Q: What is the target, and where does the binder sit?

A: It is a HalOD1 output domain-containing protein from Halorussus, possibly just one domain of it. The site spans helix, strand and loop, mixing hydrophobic residues with many acidic ones. All structures and outcomes here are computed predictions, not laboratory measurements.

Q: The target sequence is: MIDDSDSRLGRVEHDPTTGTYYTNHAGEDAPPSAVVPNALAEITDRRIESLRPLQQVVDPDALDQVFDESAVDDADEVDVSFVYVGFEVNVSSSGVIVLEPVDDEE

The starting binder, a nanobody, is: QVQLVESGGGLVQAGGSLRLSCAASGSISDDDDVGWYRQAPGKQRELVAAIISGNLYVYADSVKGRFTISRDNAKNTVYLQMNSLKPGDTAVYYCNLRRKTSGRVDDYWGQGTQVTVSS

In silico complex, binder last:
């Protein structure tokens, strides 16, 4: 019963047709604030410690709370967008995270 | 105490555009959460768009790509640009400001502005 699937946050898939990257967030074990930096480390082939800390760009707790907010329970599909590490990051309540490179890098 | 006053609502045909404004009586800072909610008759109030922690832009799926929230802190104003309006967007739209200070959350609401989209 050896299972290696849980050892890697932010595993990405690349769609060569569109040039975009996809990953997923899943509840408390894989919140967006953990998944996004790990995904970008993989995409950029960098150590996660070399990336600009997520909290310098967005509040990680606020990001995660968007998808835990119980006040939006009917038709409560939402998404969040921000730019981080040269990518536009879109986080959907569906569990999908889309990452697309952008031109404006700082 | 902050007072919020919405404006810019009205009657518009489907496919049209409106821009809502929300004027605050006091300063708005980047630490404030600002947002727009709407309530159609017989339905619960629902989130439309918000700016959280100054730079997280949140949209309901039903308005994504059509509505844009923005803010101008120098003018103490929050905006909602609404394009490609549909009859299902008909509702009273409320501006919200949530201010978090040490151990305290203050929640301010406007009185609402009616948006009616005719087919």
């Amino acid at each position: 019963m050896i299972d290696d699937s849980d050892s890697r946050l932010g595993r990405v898939e690349h769609d060569p047709t569109t040039g975009t990257y996809y990953t997923n967030h899943a509840g408390e074990d894989a919140p967006p604030s953990a998944v996004v930096p790990n995904a970008l480390a993989e995409i950029t082939d960098r150590r996660i410690e070399s990336l600009r800390p997520l909290q310098q760009v967005v509040d990680p707790d606020a990001l995660d709370q968007v998808f835990d907010e119980s006040a939006v329970d009917d038709a409560d599909e939402v998404d969040v967008s921000f730019v981080y590490v040269g990518f536009e990051v879109n986080v959907s309540s569906s569990g999908v995270i889309v990452l697309e490179p952008v031109d404006d890098e700082e | 105490q902050v007072q919020l006053v919405e404006s810019g609502g009205g009657l518009v045909q489907a496919g049209g555009s409106l821009r809502l404004s929300c004027a605050a009586s006091g300063s708005i800072s980047d630490d404030d959460d600002v947002g727009w909610y709407r309530q159609a008759p017989g339905k619960q109030r629902e989130l439309v768009a918000a700016i959280i922690s100054g730079n997280l832009y949140v949209y309901a799926d039903s308005v994504k790509g059509r509505f844009t929230i923005s803010r101008d802190n120098a003018k103490n104003t929050v905006y909602l640009q609404m394009n490609s309006l549909k009859p299902g967007d008909t509702a009273v739209y409320y501006c919200n400001l949530r201010r978090k200070t040490s151990g305290r959350v203050d929640d301010y609401w406007g009185q609402g502005t009616q948006v009616t989209v005719s087919s």

How do they meet?

A: With each chain numbered sequentially, not by an antibody scheme, the binder's CDR2 residues Y57 and Y59 pair their backbones with the target's strand at S81 and D79. The binder's framework adds a salt bridge from K64 to that same D79.

Q: Does the first change, Y59P, hurt binding?

A: Yes, predicted binding suffers. Y59 makes a backbone hydrogen bond with the target's D79, and with proline no reliable pose emerges. Proline lacks an amide hydrogen and constrains the backbone, which probably disrupts strand pairing.

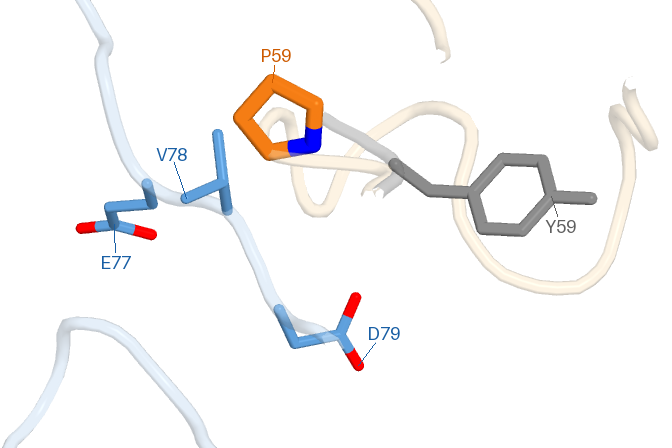
Y59P overlaid on the parent's pose, with the old side chain gray, the new one orange, and target residues E77, V78 and D79 blue. Each close-up shows one of several predicted models, with close polar atoms joined by dashes; the text counts only contacts that most of the models share.

Q: After S102Y, does the binder attach better?

A: No, it is predicted to attach about as before. Neither serine nor tyrosine at this CDR3 position keeps hold of the target, so the starting design remains the parent, the best so far.

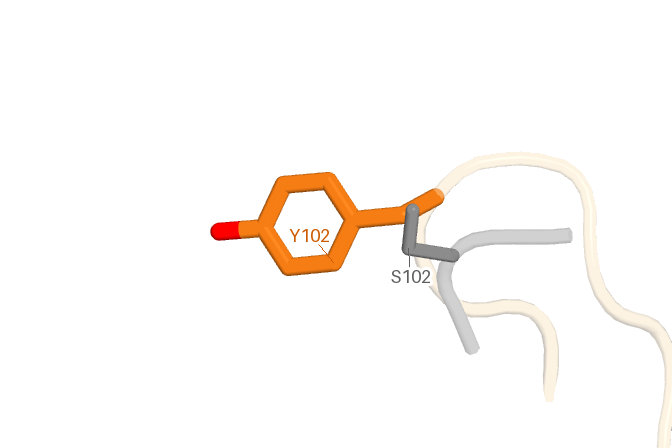
S102Y, with no target residue near enough to draw.

Q: Tell me plainly whether Y57W helps or harms.

A: It harms this parent's predicted binding. Tyrosine pairs with the target's S81, while the tryptophan variant cannot be placed with confidence. That bond uses the backbone, so the contacts don't explain the loss.

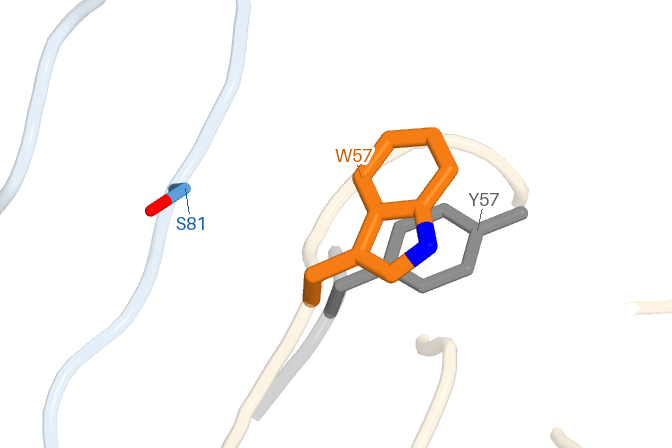
Y57W beside the target's S81.

Q: Does binding survive I52R intact?

A: No, it is predicted to weaken. I52, in CDR2, grazes A62 and V66 on the target's helix, and arginine leaves the docking uncertain. A long, charged side chain may suit that nonpolar spot poorly, even on an acidic target.

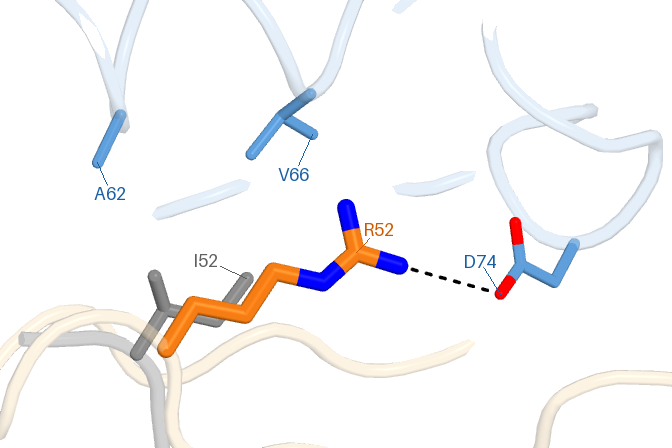
I52R with the target's A62, V66 and D74.

Q: Predict the consequence of I52M for target engagement.

A: Probably weaker engagement, as modelled. The light contact with the target's A62 and V66 gives way to an unsettled pose. Methionine is also hydrophobic, so its greater length or lack of branching may be responsible.

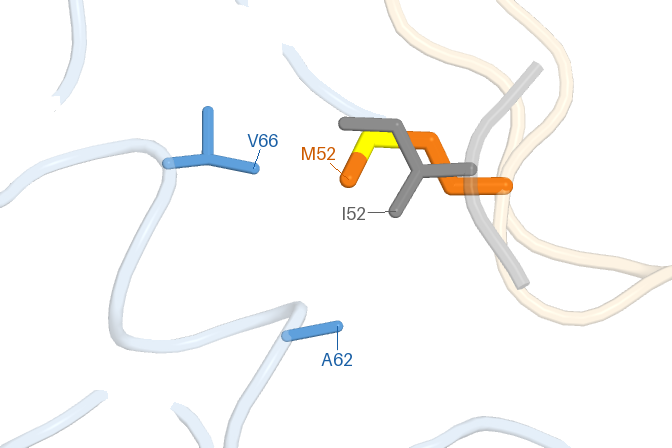
I52M with the target's A62 and V66.

Q: Before I order V58W, does it hurt binding?

A: Yes, computed binding suffers. The binder's V58, in CDR2, nestles against the target's V66, V78 and V80, between helix and strand. Tryptophan yields no dependable pose, probably because its rings need too much room.

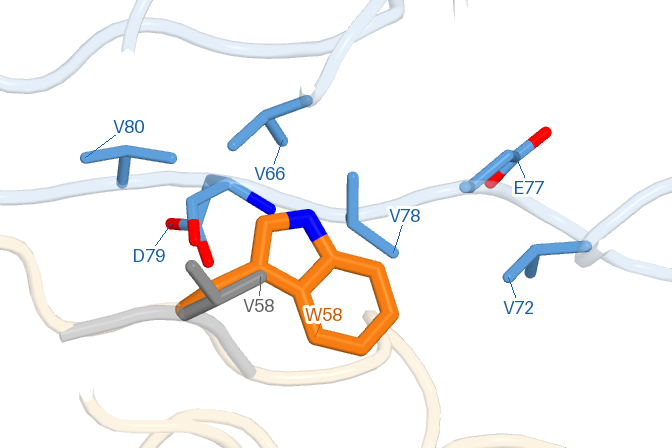
V58W overlaid on the parent's pose, among target residues including V66, V78 and V80.

Q: Does D106Y make the binder attach better?

A: No, the prediction is about the same. Neither residue at this CDR3 position makes a lasting target contact. The binder's K64 gains a hydrogen bond to the target's N90, without evident benefit, and the change is not kept.

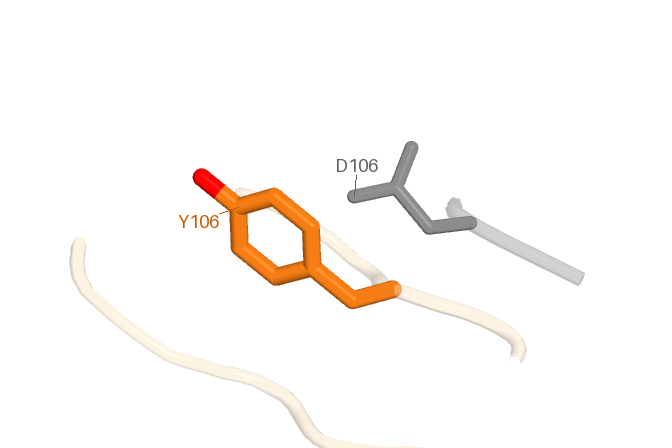
D106Y, with no target residue close enough to show.

Q: Does L56F help or harm?

A: It harms modelled binding. L56, in CDR2, lies in a hydrophobic patch made of the target's V58, A62, L63, V80 and F82. With phenylalanine there is no convincing placement, suggesting that the rigid ring is too bulky.

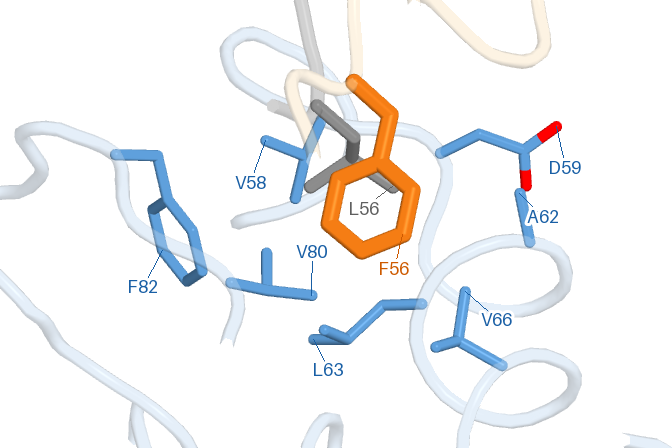
L56F amid target residues including V58, L63 and F82.

Q: Does binding survive I52V?

A: Yes, it is predicted to stay about level. Valine still brushes the target's A62 but no longer V66, and the binder's L56 loses contact with the target's F82. A shorter branched side chain seems tolerated, but the parent keeps isoleucine.

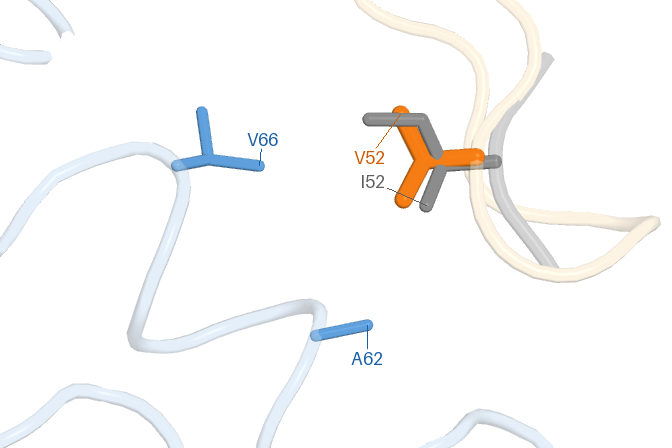
I52V near the target's A62 and V66.

Q: What would N55P do to engagement?

A: Weaker engagement is expected. N55, in CDR2, hydrogen-bonds to the backbone of the target's V57, and the proline variant has no clear binding mode. Proline cannot donate such a bond and may also distort the loop.

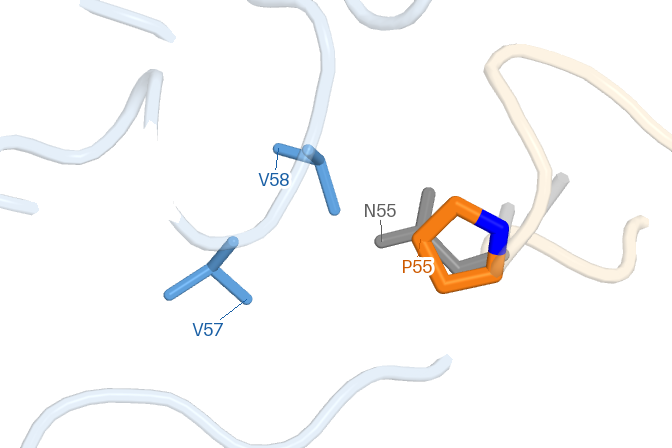
N55P beside the target's V57 and V58.

Q: Would V58F hurt binding?

A: Yes, predicted binding suffers. Valine's fit against the target's V66, V78 and V80 is replaced by an uncertain pose. As with tryptophan, an aromatic ring probably overfills the space.

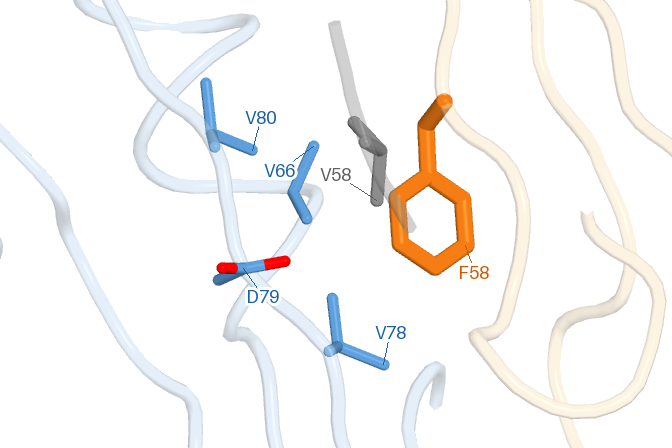
V58F with the target's V66, V78, D79 and V80.

Q: Is attachment better after L56N?

A: No, the binder is predicted to attach less well. Leucine sits in the target's hydrophobic patch, whereas asparagine gives no trustworthy pose. Burying a polar amide there probably costs hydrogen bonds to water that the patch cannot replace.

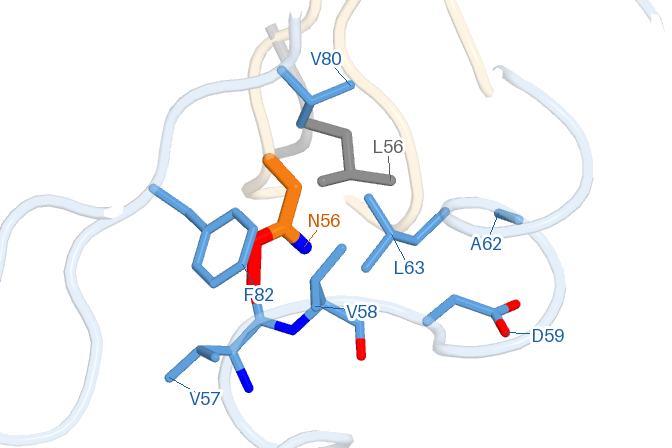
L56N among target residues including V58, V80 and F82.

Q: Plainly, does N55E help or harm?

A: It harms computed binding. No firm pose remains to preserve the bond to the target's V57 backbone. Glutamate's side chain cannot donate a hydrogen bond and brings negative charge to an acidic surface, and either could matter.

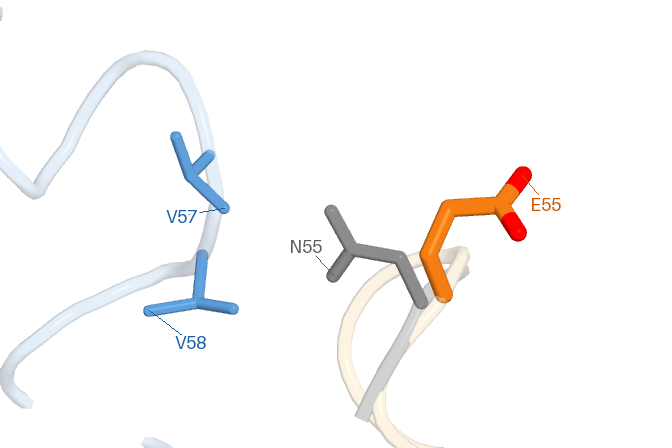
N55E near the target's V57 and V58.

Q: Does binding come through L56A intact?

A: Yes, and it is predicted to improve greatly, making this the new parent. Alanine keeps the target's V58 and F82 but gives up A62, L63 and V80. The binder's S53 now rests on the target's V58 and hydrogen-bonds to its D59 backbone. The binder's A60 meets the target's D76, while the binder's V58 loses the target's V78. A smaller nonpolar residue may let the surrounding loop settle better.

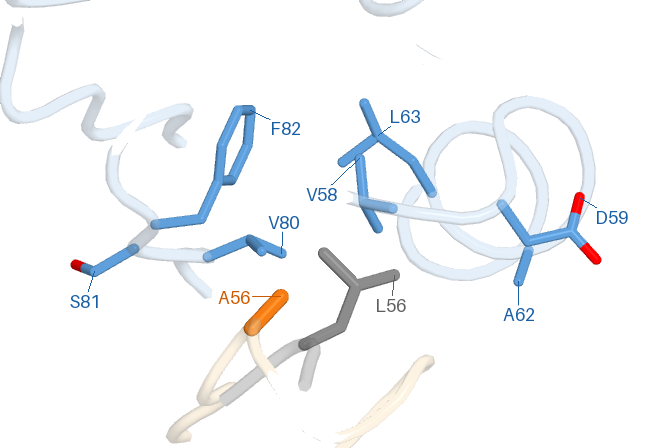
L56A with target residues including V58, D59 and F82.

Q: From that parent, what do you predict for A56H?

A: Far weaker predicted engagement. Alanine tucks against the target's V58 and F82, but histidine leaves the placement unresolved. Its size and polarity probably both count against it.

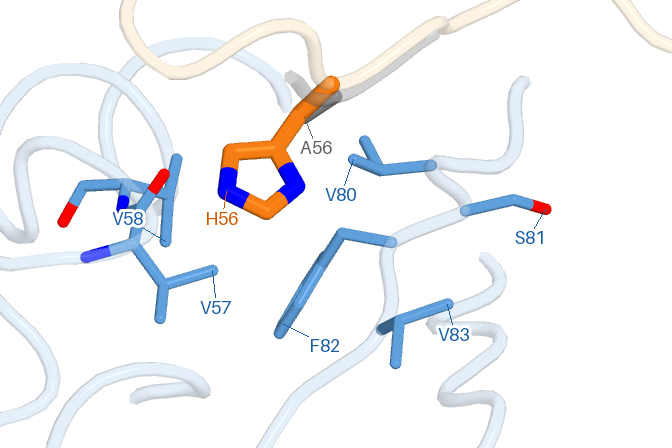
A56H overlaid on the parent's pose, near target residues including V58 and F82.

Q: Before I order I52N, does it hurt?

A: Yes, modelled binding suffers badly. In this parent, I52 presses against the target's V58 and A62, and asparagine gives no reliable pose. The two side chains are similar in size, which points to lost hydrophobic contact.

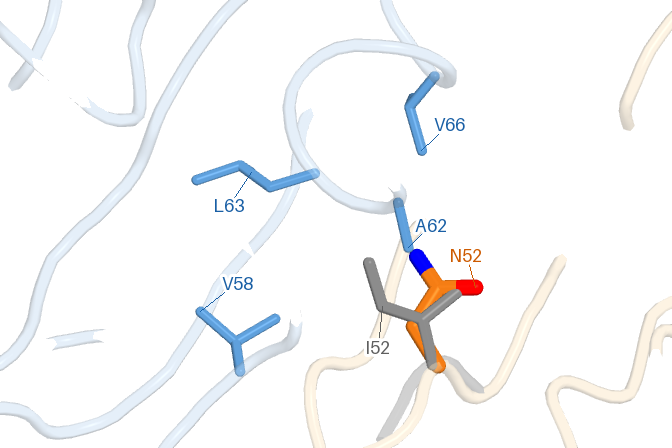
I52N overlaid on the parent's pose, with the target's V58, A62, L63 and V66.

Q: With L56A in place, does Y57W make the binder attach better?

A: Yes, it is predicted to attach better, and the change joins the parent. Tryptophan keeps tyrosine's backbone bond to the target's S81, so the contacts don't explain the gain. The same change loses in the third round, so its effect depends on L56A, perhaps through how the loop sits.

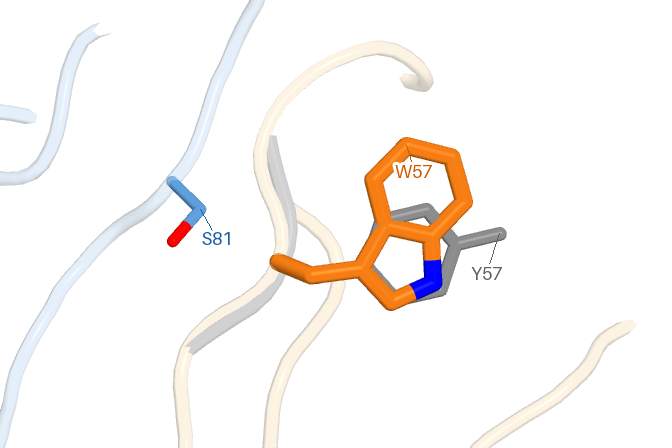
Y57W in the L56A parent, beside the target's S81.

Q: Does D33F help or harm?

A: It helps predicted binding and is carried forward. Aspartate at this CDR1 position skims the target's A62, and phenylalanine lightly touches V66 too. The binder also gains packing from L47 onto the target's V66 and from I52 onto its A62. The ring may support those neighbours, and removing a negative charge may help.

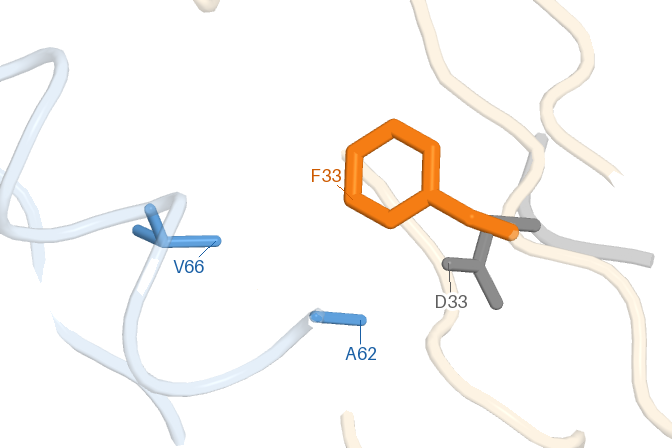
D33F near the target's A62 and V66.

Q: Which design is best overall?

A: D33F/L56A/Y57W, with a confidently modelled interface and far better predicted binding than the start. Its sequence is: QVQLVESGGGLVQAGGSLRLSCAASGSISDDDFVGWYRQAPGKQRELVAAIISGNAWVYADSVKGRFTISRDNAKNTVYLQMNSLKPGDTAVYYCNLRRKTSGRVDDYWGQGTQVTVSS

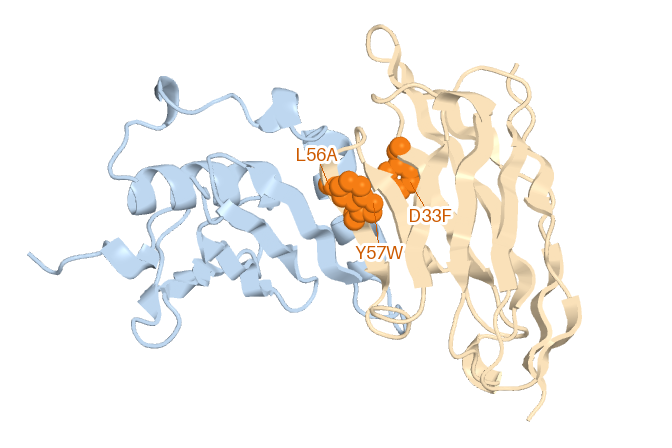
The final complex, with the target pale blue, the binder pale orange and the side chains that differ from the start as orange spheres.

Q: What does this target want from a binder?

A: The predictions favor backbone pairing from binder positions 57, 59 and 61 to the target's S81, D79 and E77. Beside that, they favor compact nonpolar side chains on the binder: alanine at 56, valine at 58, and isoleucine at 52, where valine is tolerated in the starting design. The binder's S53 and N55 supply hydrogen bonds to the target's backbone. Tryptophan at 57 is favored once alanine occupies 56, and phenylalanine at 33 on top of both.

In the final model, the binder's K64, R98 and K100 also form salt bridges with the target's acidic residues, though no round tests them. Tyrosine at 102 or 106 adds nothing evident. The predictions disfavor aromatic rings at 56 and 58, polar residues at 52 and 56, long side chains at 52, glutamate at 55, and proline at 55 or 59.